User: A tyrosine just ahead of a histidine-rich loop marks the site on this target, an HD domain-containing protein from Dielma fastidiosa. Its sequence is: MNRYEEIKKIADRYYNGIENDENRALCFEHSQAVADCAKEIAEKENYNPELVQIAGYLHDCAQYLEHGHHHAFRSSVMARDMLVSSALFSTEEIHRIMNSIARHSDKDRVDGICDEILKNADLLAKKRCGDELSDAAMERIKNYL

The starting antibody Fv is: VH: EVQLQQSGPVLVKPGASVKISCKASGYTFTDGKMHWVRQSNGKSLEWIGRIRAMDGVTSYKHNFKDKASLTVDKSSSTAYMELHSLTSEDSAVYYCARNLGKYWGQGTTLTVSS VL: QAVVTQESALTTSPGETVTLTCRSSTGEVTDDDDANWVQEKPDHLFTGLIAGTSTRTPGVPARFSGSLIGDKAALTITGAQTEDEAIYFCALNYFFEGVFGGGTKLTVL

Backbone model:
Amino acid sequence: MNRYEEIKKIADRYYNGIENDENRALCFEHSQAVADCAKEIAEKENYNPELVQIAGYLHDCAQYLEHGHHHAFRSSVMARDMLVSSALFSTEEIHRIMNSIARHSDKDRVDGICDEILKNADLLAKKRCGDELSDAAMERIKNYL
Amino acid sequence: EVQLQQSGPVLVKPGASVKISCKASGYTFTDGKMHWVRQSNGKSLEWIGRIRAMDGVTSYKHNFKDKASLTVDKSSSTAYMELHSLTSEDSAVYYCARNLGKYWGQGTTLTVSS
Amino acid sequence: QAVVTQESALTTSPGETVTLTCRSSTGEVTDDDDANWVQEKPDHLFTGLIAGTSTRTPGVPARFSGSLIGDKAALTITGAQTEDEAIYFCALNYFFEGVFGGGTKLTVL
Repeated sequence: MNRYEEIKKIADRYYNGIENDENRALCFEHSQAVADCAKEIAEKENYNPELVQIAGYLHDCAQYLEHGHHHAFRSSVMARDMLVSSALFSTEEIHRIMNSIARHSDKDRVDGICDEILKNADLLAKKRCGDELSDAAMERIKNYL
Repeated sequence: EVQLQQSGPVLVKPGASVKISCKASGYTFTDGKMHWVRQSNGKSLEWIGRIRAMDGVTSYKHNFKDKASLTVDKSSSTAYMELHSLTSEDSAVYYCARNLGKYWGQGTTLTVSS
Repeated sequence: QAVVTQESALTTSPGETVTLTCRSSTGEVTDDDDANWVQEKPDHLFTGLIAGTSTRTPGVPARFSGSLIGDKAALTITGAQTEDEAIYFCALNYFFEGVFGGGTKLTVL
């Protein structure tokens, strides 16, 4: 059983509901890119990639699917609902993923290892997809380039 | 030295289409995105859309989705914006920007007049 | 739809420090919102100042700096000069779209 692939199936049902074709494609691209970068960084840090890869795929789901304030927090709540509905995760694993997603936008703070992998994965994915990053953001990811 | 050189001013009649060019130099064109912006008589700036230079992936402001079409030609390091079904309300100065906080083109004045 | 709000006008004097702010209707501005600052001078001359919240474009004077202050993006001019009289726009670069503020007219007396 690949829990990442099972969660991806659940999330993709929601992402496939995005009506604008370009926005839908960008949602899939970014979600996949962050998950891939999270796996890459976790492996470099000798950290088990599974939970942070899942967090990467789900990290911005509310930004794509809803409108309004505090998208990182709302994404963590959506992710919780997807993880609970799968019945594949412990409460501790769900909280680990939720916390990383809720914190991912605060690049000025240093949190736990899973949290920092996700922040760096988000930045690395943006850089690889052609975004220009701040000097501080580039410093965070310099060793993964 | 980064430069964005836009095509010259355009005067057209309502209903026409026009294509504005933005030739980039002084950087690797496939690094980053090209934004398009207009400034109308009211002095507000409107973001029209952006295009990722390396593969042509676009995003548009909703109200410009059917008005503008963005493309790139990597071999000439040139971004293009085609504007369709022009009306007098589309009269404005149009800008390309490599990054909204970095390098802007000199602007292209579009006048739509009957 | 996100609305980006700036001060409509500010007045300062040569040598003073002035801070312009950029607020989002969607909530706190973070590094992910990629705040950009651009200066408009007469005859539609646009010059980019700050990208990625705080990255100064090469050639932009060091007196210009970008930051996050509280829940807003900010442009600070330390030691304002008379040639800094201009209109300053911020733009937030959200995932699917960019959004401009209405611009701040800075007067330097």

How should I read the results?

Expert: All structures and binding effects here are computed by a model, with none measured. H: and L: mark the antibody's heavy and light chains, numbered sequentially along each, and unprefixed residues belong to the target. Each variant is made from, and compared with, the best design so far.

User: What does L:N93D do in CDR-L3, where the asparagine has no stable contact with the target?

Expert: It is expected to enhance affinity and is carried forward. The aspartate makes no lasting contact either, so the interface contacts don't explain the gain.

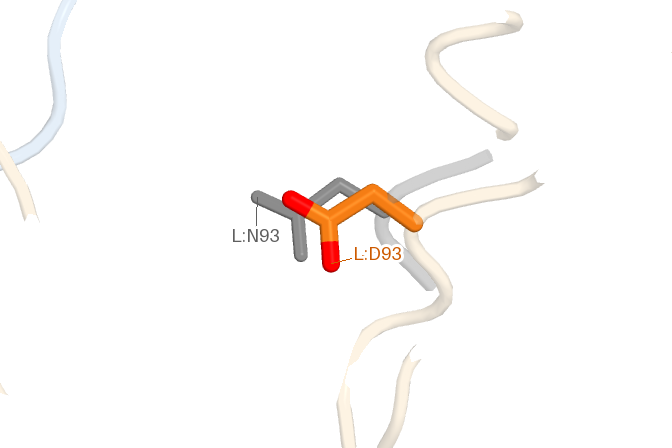
L:N93D has no target residue near enough to draw; close-ups show old side chains in gray, new ones in orange and target residues in blue. Each close-up shows one of several predicted models, with close polar atoms joined by dashes; the discussion ignores those that don't recur across predictions.

User: What about H:T58R, H:R98Y and L:F96Y together? H:T58 grazes E22, H:R98 forms a salt bridge with E132, and L:F96 rests against N23, L26 and Y64.

Expert: Predicted binding is about the same, so none is kept. H:R58 still only grazes E22, and H:Y98 loses the salt bridge. L:Y96 preserves the packing and hydrogen-bonds to the Y64 backbone, while L:D31 gains a hydrogen bond to S134 and leaves D108. Gains and losses may cancel.

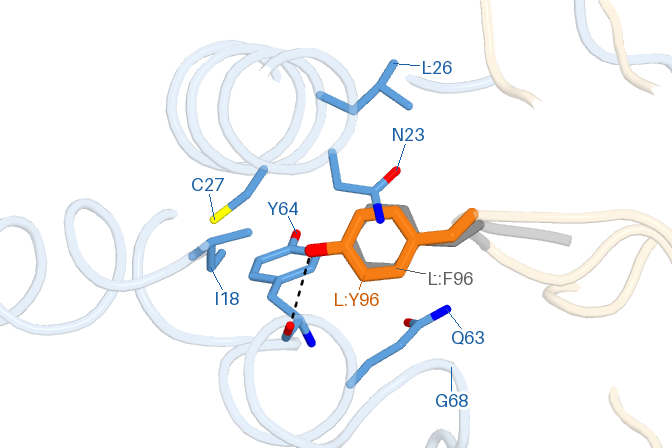
L:F96Y is shown with target residues including N23, L26 and Y64.

User: And H:D31T in CDR-H1, where the aspartate just brushes G130?

Expert: It leaves predicted affinity essentially unchanged and is set aside. Threonine only skims G130 and E132, so this position probably contributes little directly.

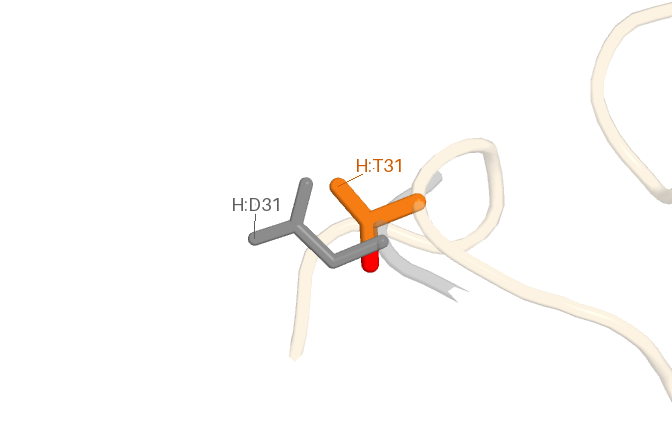
H:D31T is shown with no target residue close enough to draw.

User: L:F96 in CDR-L3 lies against N23, L26 and Y64. What happens with L:F96S?

Expert: This is a far poorer predicted binder, and the phenylalanine stays. No reliable bound structure emerges. Serine is probably too small and polar to cover this helical surface, as both phenylalanine and tyrosine can.

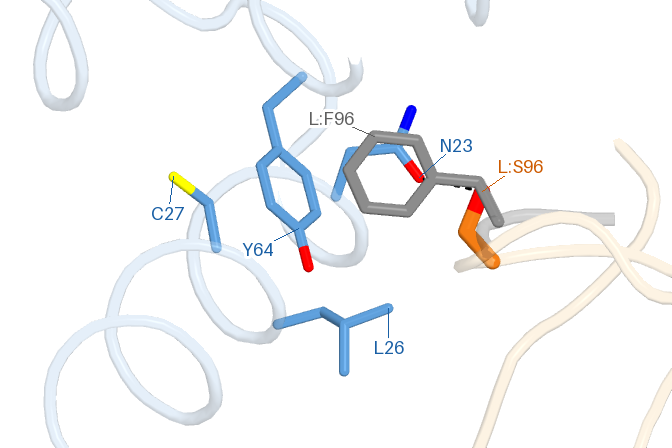
L:F96S is shown with N23, L26, C27 and Y64.

User: Its neighbor L:F95 sits against L26, H30 and Y64. How does L:F95I fare?

Expert: It is predicted to destabilize the complex greatly and is rejected. The model cannot place the antibody confidently, leaving no new contacts to read. Isoleucine is still hydrophobic, so shape may be the problem: it branches right beside the backbone.

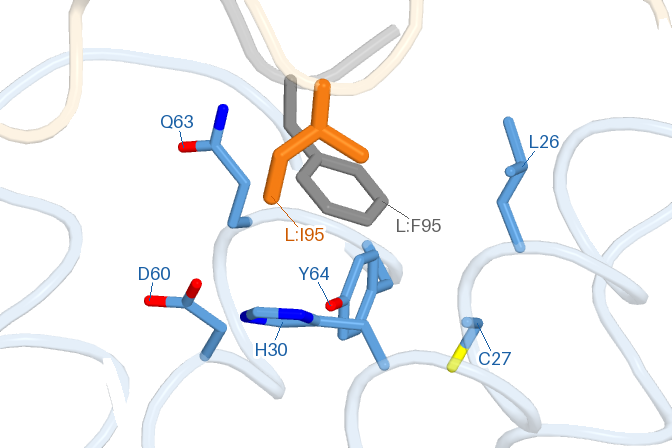
L:F95I is shown with target residues including L26, H30 and Y64.

User: In CDR-H2, H:R52 makes a salt bridge with E29 and a hydrogen bond to the C129 backbone. What about H:R52H?

Expert: Binding is predicted to weaken sharply, so the arginine remains. The docking arrangement becomes uncertain. Histidine is shorter and mostly uncharged, and probably cannot link the acidic E29 to the backbone at C129.

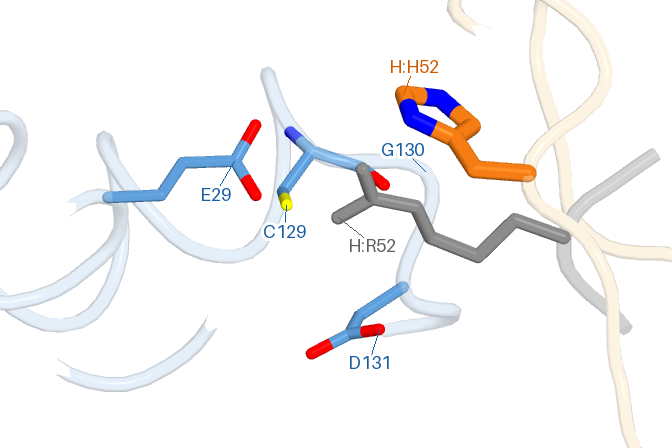
H:R52H is shown with E29, C129, G130 and D131.

User: Suppose H:D31E and L:D31N come together. H:D31 brushes G130, and L:D31, in CDR-L1, sits near the like-charged D108.

Expert: The pair is expected to help, and both are kept. H:E31 lightly touches K127 and G130, as L:N31 does S105 and D108. Replacing an acid with a neutral amide plausibly relieves repulsion from D108, although neither substitution is tested alone.

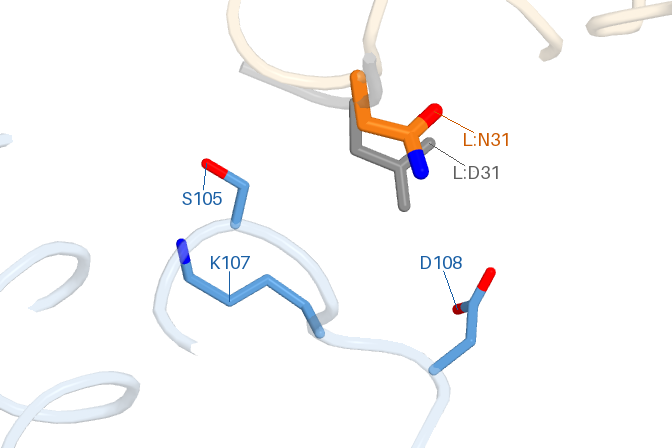
L:D31N is shown with S105, K107 and D108.

User: What of H:G32Y, L:G27Y and L:E28D? H:G32 shares a backbone hydrogen bond with G130. In CDR-L1, L:G27 grazes H69, and L:E28 packs against H70 and hydrogen-bonds to it.

Expert: Together they are predicted to stabilize the complex, and all three go forward. H:Y32 lies against E132, while L:Y27 still only grazes H69. L:D28 nestles against H69, H70 and H71, hydrogen-bonding to the H70 and H71 backbone and the H71 side chain.

Elsewhere, H:K33 packs against G130, H:K102 against E132, and L:N31 bonds to D108, though L:D32 loses its hydrogen bond to S105 and L:F95 its contact with Q63. The shorter acid may suit the histidine loop better, but no single substitution can take the credit.

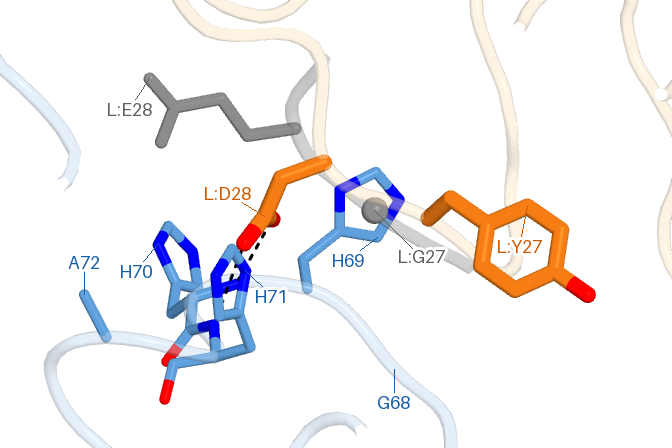
L:E28D and L:G27Y are shown near H69, H70 and H71, with the old binder laid onto the new pose.

User: How about H:S59V with L:F95H? The serine skims E22 and L26, and the phenylalanine contacts L26, C27, H30 and Y64.

Expert: That combination is expected to reduce affinity and is dropped. H:V59 still skims the same residues, and the H:Y60 backbone gains a hydrogen bond to E22, but L:H95 only brushes Q63 and Y64. A polar ring giving up hydrophobic packing is the likely cause, though the valine may share the blame.

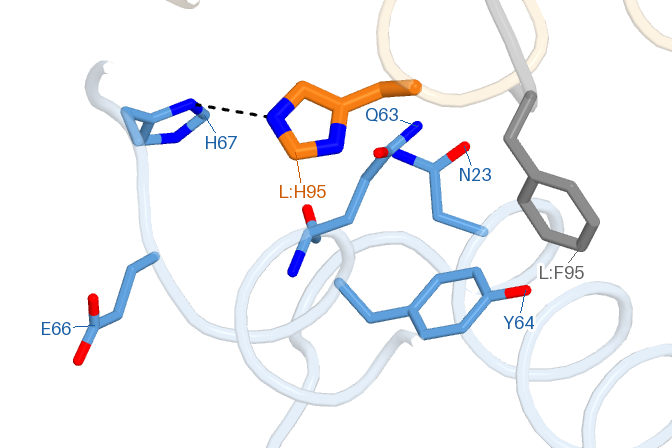
L:F95H is shown near Q63 and Y64, with the old binder laid onto the new pose.

User: L:T26 in CDR-L1 leans on H67 and shares a backbone hydrogen bond with G68. What does L:T26I do?

Expert: It is expected neither to help nor to hurt, and is not adopted. Isoleucine keeps both interactions, and L:D33 gains a salt bridge with K126 to no evident benefit. The threonine hydroxyl seems dispensable.

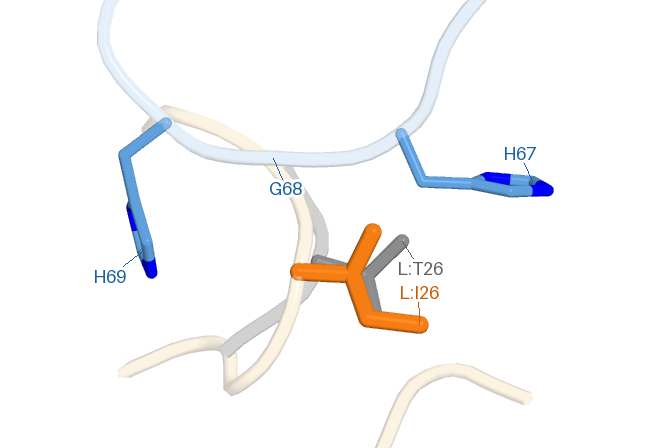
L:T26I is shown with H67, G68 and H69.

User: And L:T26S, at that same threonine beside H67 and G68?

Expert: Predicted affinity holds steady, so threonine stays. Serine keeps the G68 bond but loses H67, which L:Y27 now packs against. The backbone probably matters more here than the side chain.

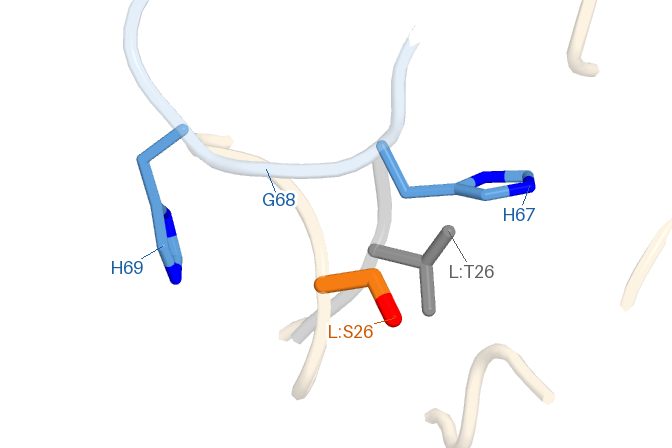
L:T26S is shown with H67, G68 and H69.

User: What happens with L:F95L, replacing the ring that contacts L26, C27, H30 and Y64?

Expert: This variant is a better predicted binder and becomes the best design so far. Leucine holds on to L26, H30 and Y64, while L:F96 picks up C27. Aromaticity is apparently unnecessary. Leucine, like phenylalanine, is nonpolar and branches farther out than isoleucine, and its smaller size may let its neighbor settle in.

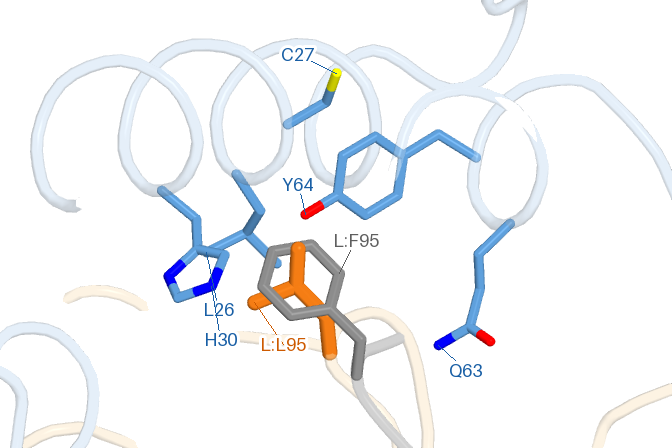
L:F95L is shown with L26, C27, H30, Q63 and Y64.

User: In CDR-L2, L:T55 rests on S134. What about L:T55S?

Expert: The predicted complex is about as stable as before, and the substitution is not kept. Serine makes the same contact, suggesting the methyl group adds little.

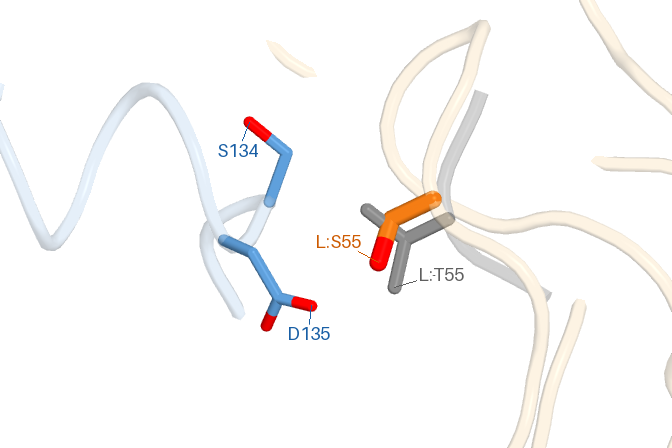
L:T55S is shown with S134 and D135.

User: Now take H:K102R, L:Y27A and L:T55S together. H:K102 in CDR-H3 forms a salt bridge with E132, L:Y27 lightly touches Q63, H67, G68 and H69, and L:T55 rests on S134.

Expert: They are expected to hurt, and none is retained. H:R102 keeps the salt bridge and adds packing against E132, and L:S55 still meets S134. L:A27 grazes only G68 and H69, and L:T26 loses H67. Since L:T55S alone is neutral, suspicion falls on the other two. The tyrosine may support its loop, but the arginine cannot be cleared.

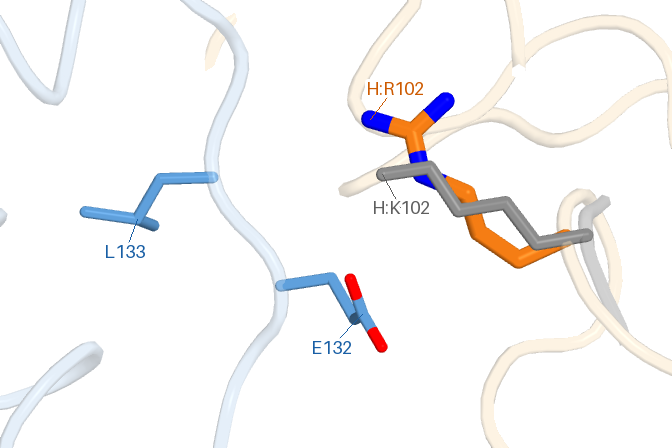
H:K102R is shown with E132 and L133.

User: What about H:S59L with L:T26S? H:S59 in CDR-H2 skims E22 and L26, while L:T26 contacts H67 and bonds to the G68 backbone.

Expert: This pair is predicted to weaken binding severely and is discarded. H:L59 now presses against E22 and L26, while L:S26 merely brushes H69. The L:S24 backbone loses its hydrogen bond to H69, and L:D28 its bonds to H71. L:T26S alone is neutral on a slightly earlier design, so leucine is the likelier cause. Its bulk may shift the antibody and loosen the hold on the histidine loop.

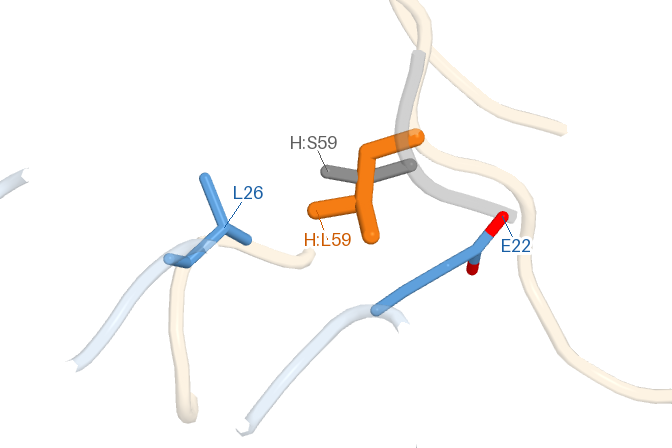
H:S59L is shown with E22 and L26.

User: H:K33 in CDR-H1 packs against G130, shares a backbone hydrogen bond with it, and forms a salt bridge with D131. What does H:K33V do?

Expert: It is expected to reduce affinity greatly, so the lysine stays. Valine keeps the G130 contacts but cannot pair with D131, which H:R50 takes up instead. L:D28 shifts its hydrogen bonding from H70 to H69, and L:S24 loses H69. The lysine's charge and reach probably help set the whole pose, which the substitute bridge does not seem to restore.

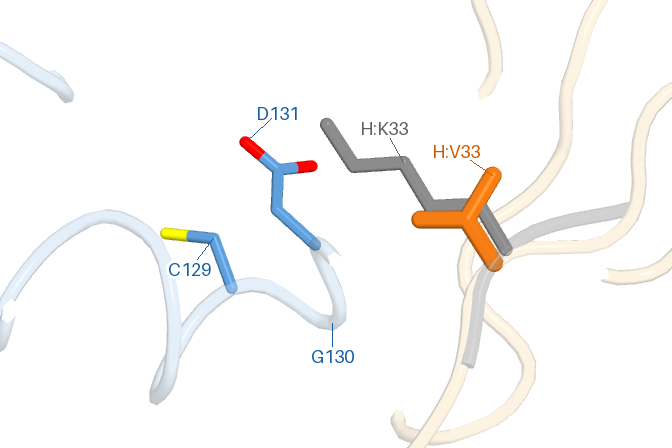
H:K33V is shown with C129, G130 and D131.

User: Which design comes out best overall?

Expert: The one carrying H:D31E, H:G32Y, L:G27Y, L:E28D, L:D31N, L:N93D and L:F95L. It is a far better predicted binder than the start, with a confidently modelled interface. Its sequence is: VH: EVQLQQSGPVLVKPGASVKISCKASGYTFTEYKMHWVRQSNGKSLEWIGRIRAMDGVTSYKHNFKDKASLTVDKSSSTAYMELHSLTSEDSAVYYCARNLGKYWGQGTTLTVSS VL: QAVVTQESALTTSPGETVTLTCRSSTYDVTNDDDANWVQEKPDHLFTGLIAGTSTRTPGVPARFSGSLIGDKAALTITGAQTEDEAIYFCALDYLFEGVFGGGTKLTVL

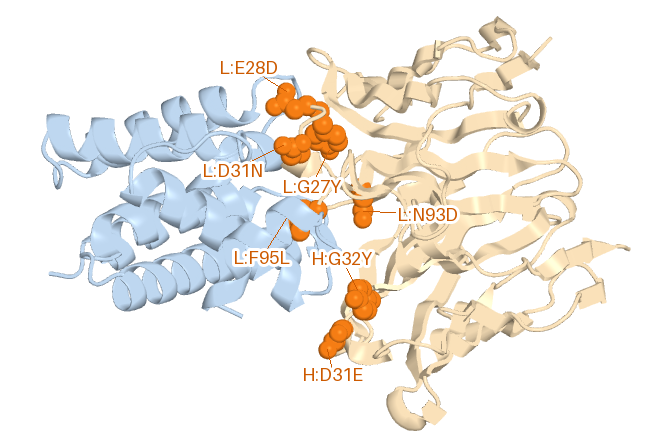
The whole final complex is shown with the target in pale blue, the binder in pale orange and side chains that differ from the start as orange spheres.

User: So what does this target want from a binder?

Expert: The predictions favor hydrophobic cover for the helical patch around L26, C27, H30 and Y64, with leucine at L:95 and an aromatic ring at L:96. They also favor long, positive side chains facing the acids: H:R52 at E29 and H:K33 at D131. H:R98 and H:K102 pair with E132, though neither is tested alone.

The favored design holds the histidine loop through L:D28 and the backbone of L:S24 and L:T26, and pairs L:D32 with K107 and K126. Tyrosines at H:32 and L:27 and a neutral L:N31 near D108 belong to favorable combinations, while L:D93 is expected to help without a stable contact. Modest substitutions at H:31, L:26 and L:55 appear tolerated.

The predictions argue against isoleucine at L:95, serine at L:96, and shortening and neutralizing H:K33 or H:R52. With less certainty, they also disfavor histidine at L:95 and added bulk at H:59.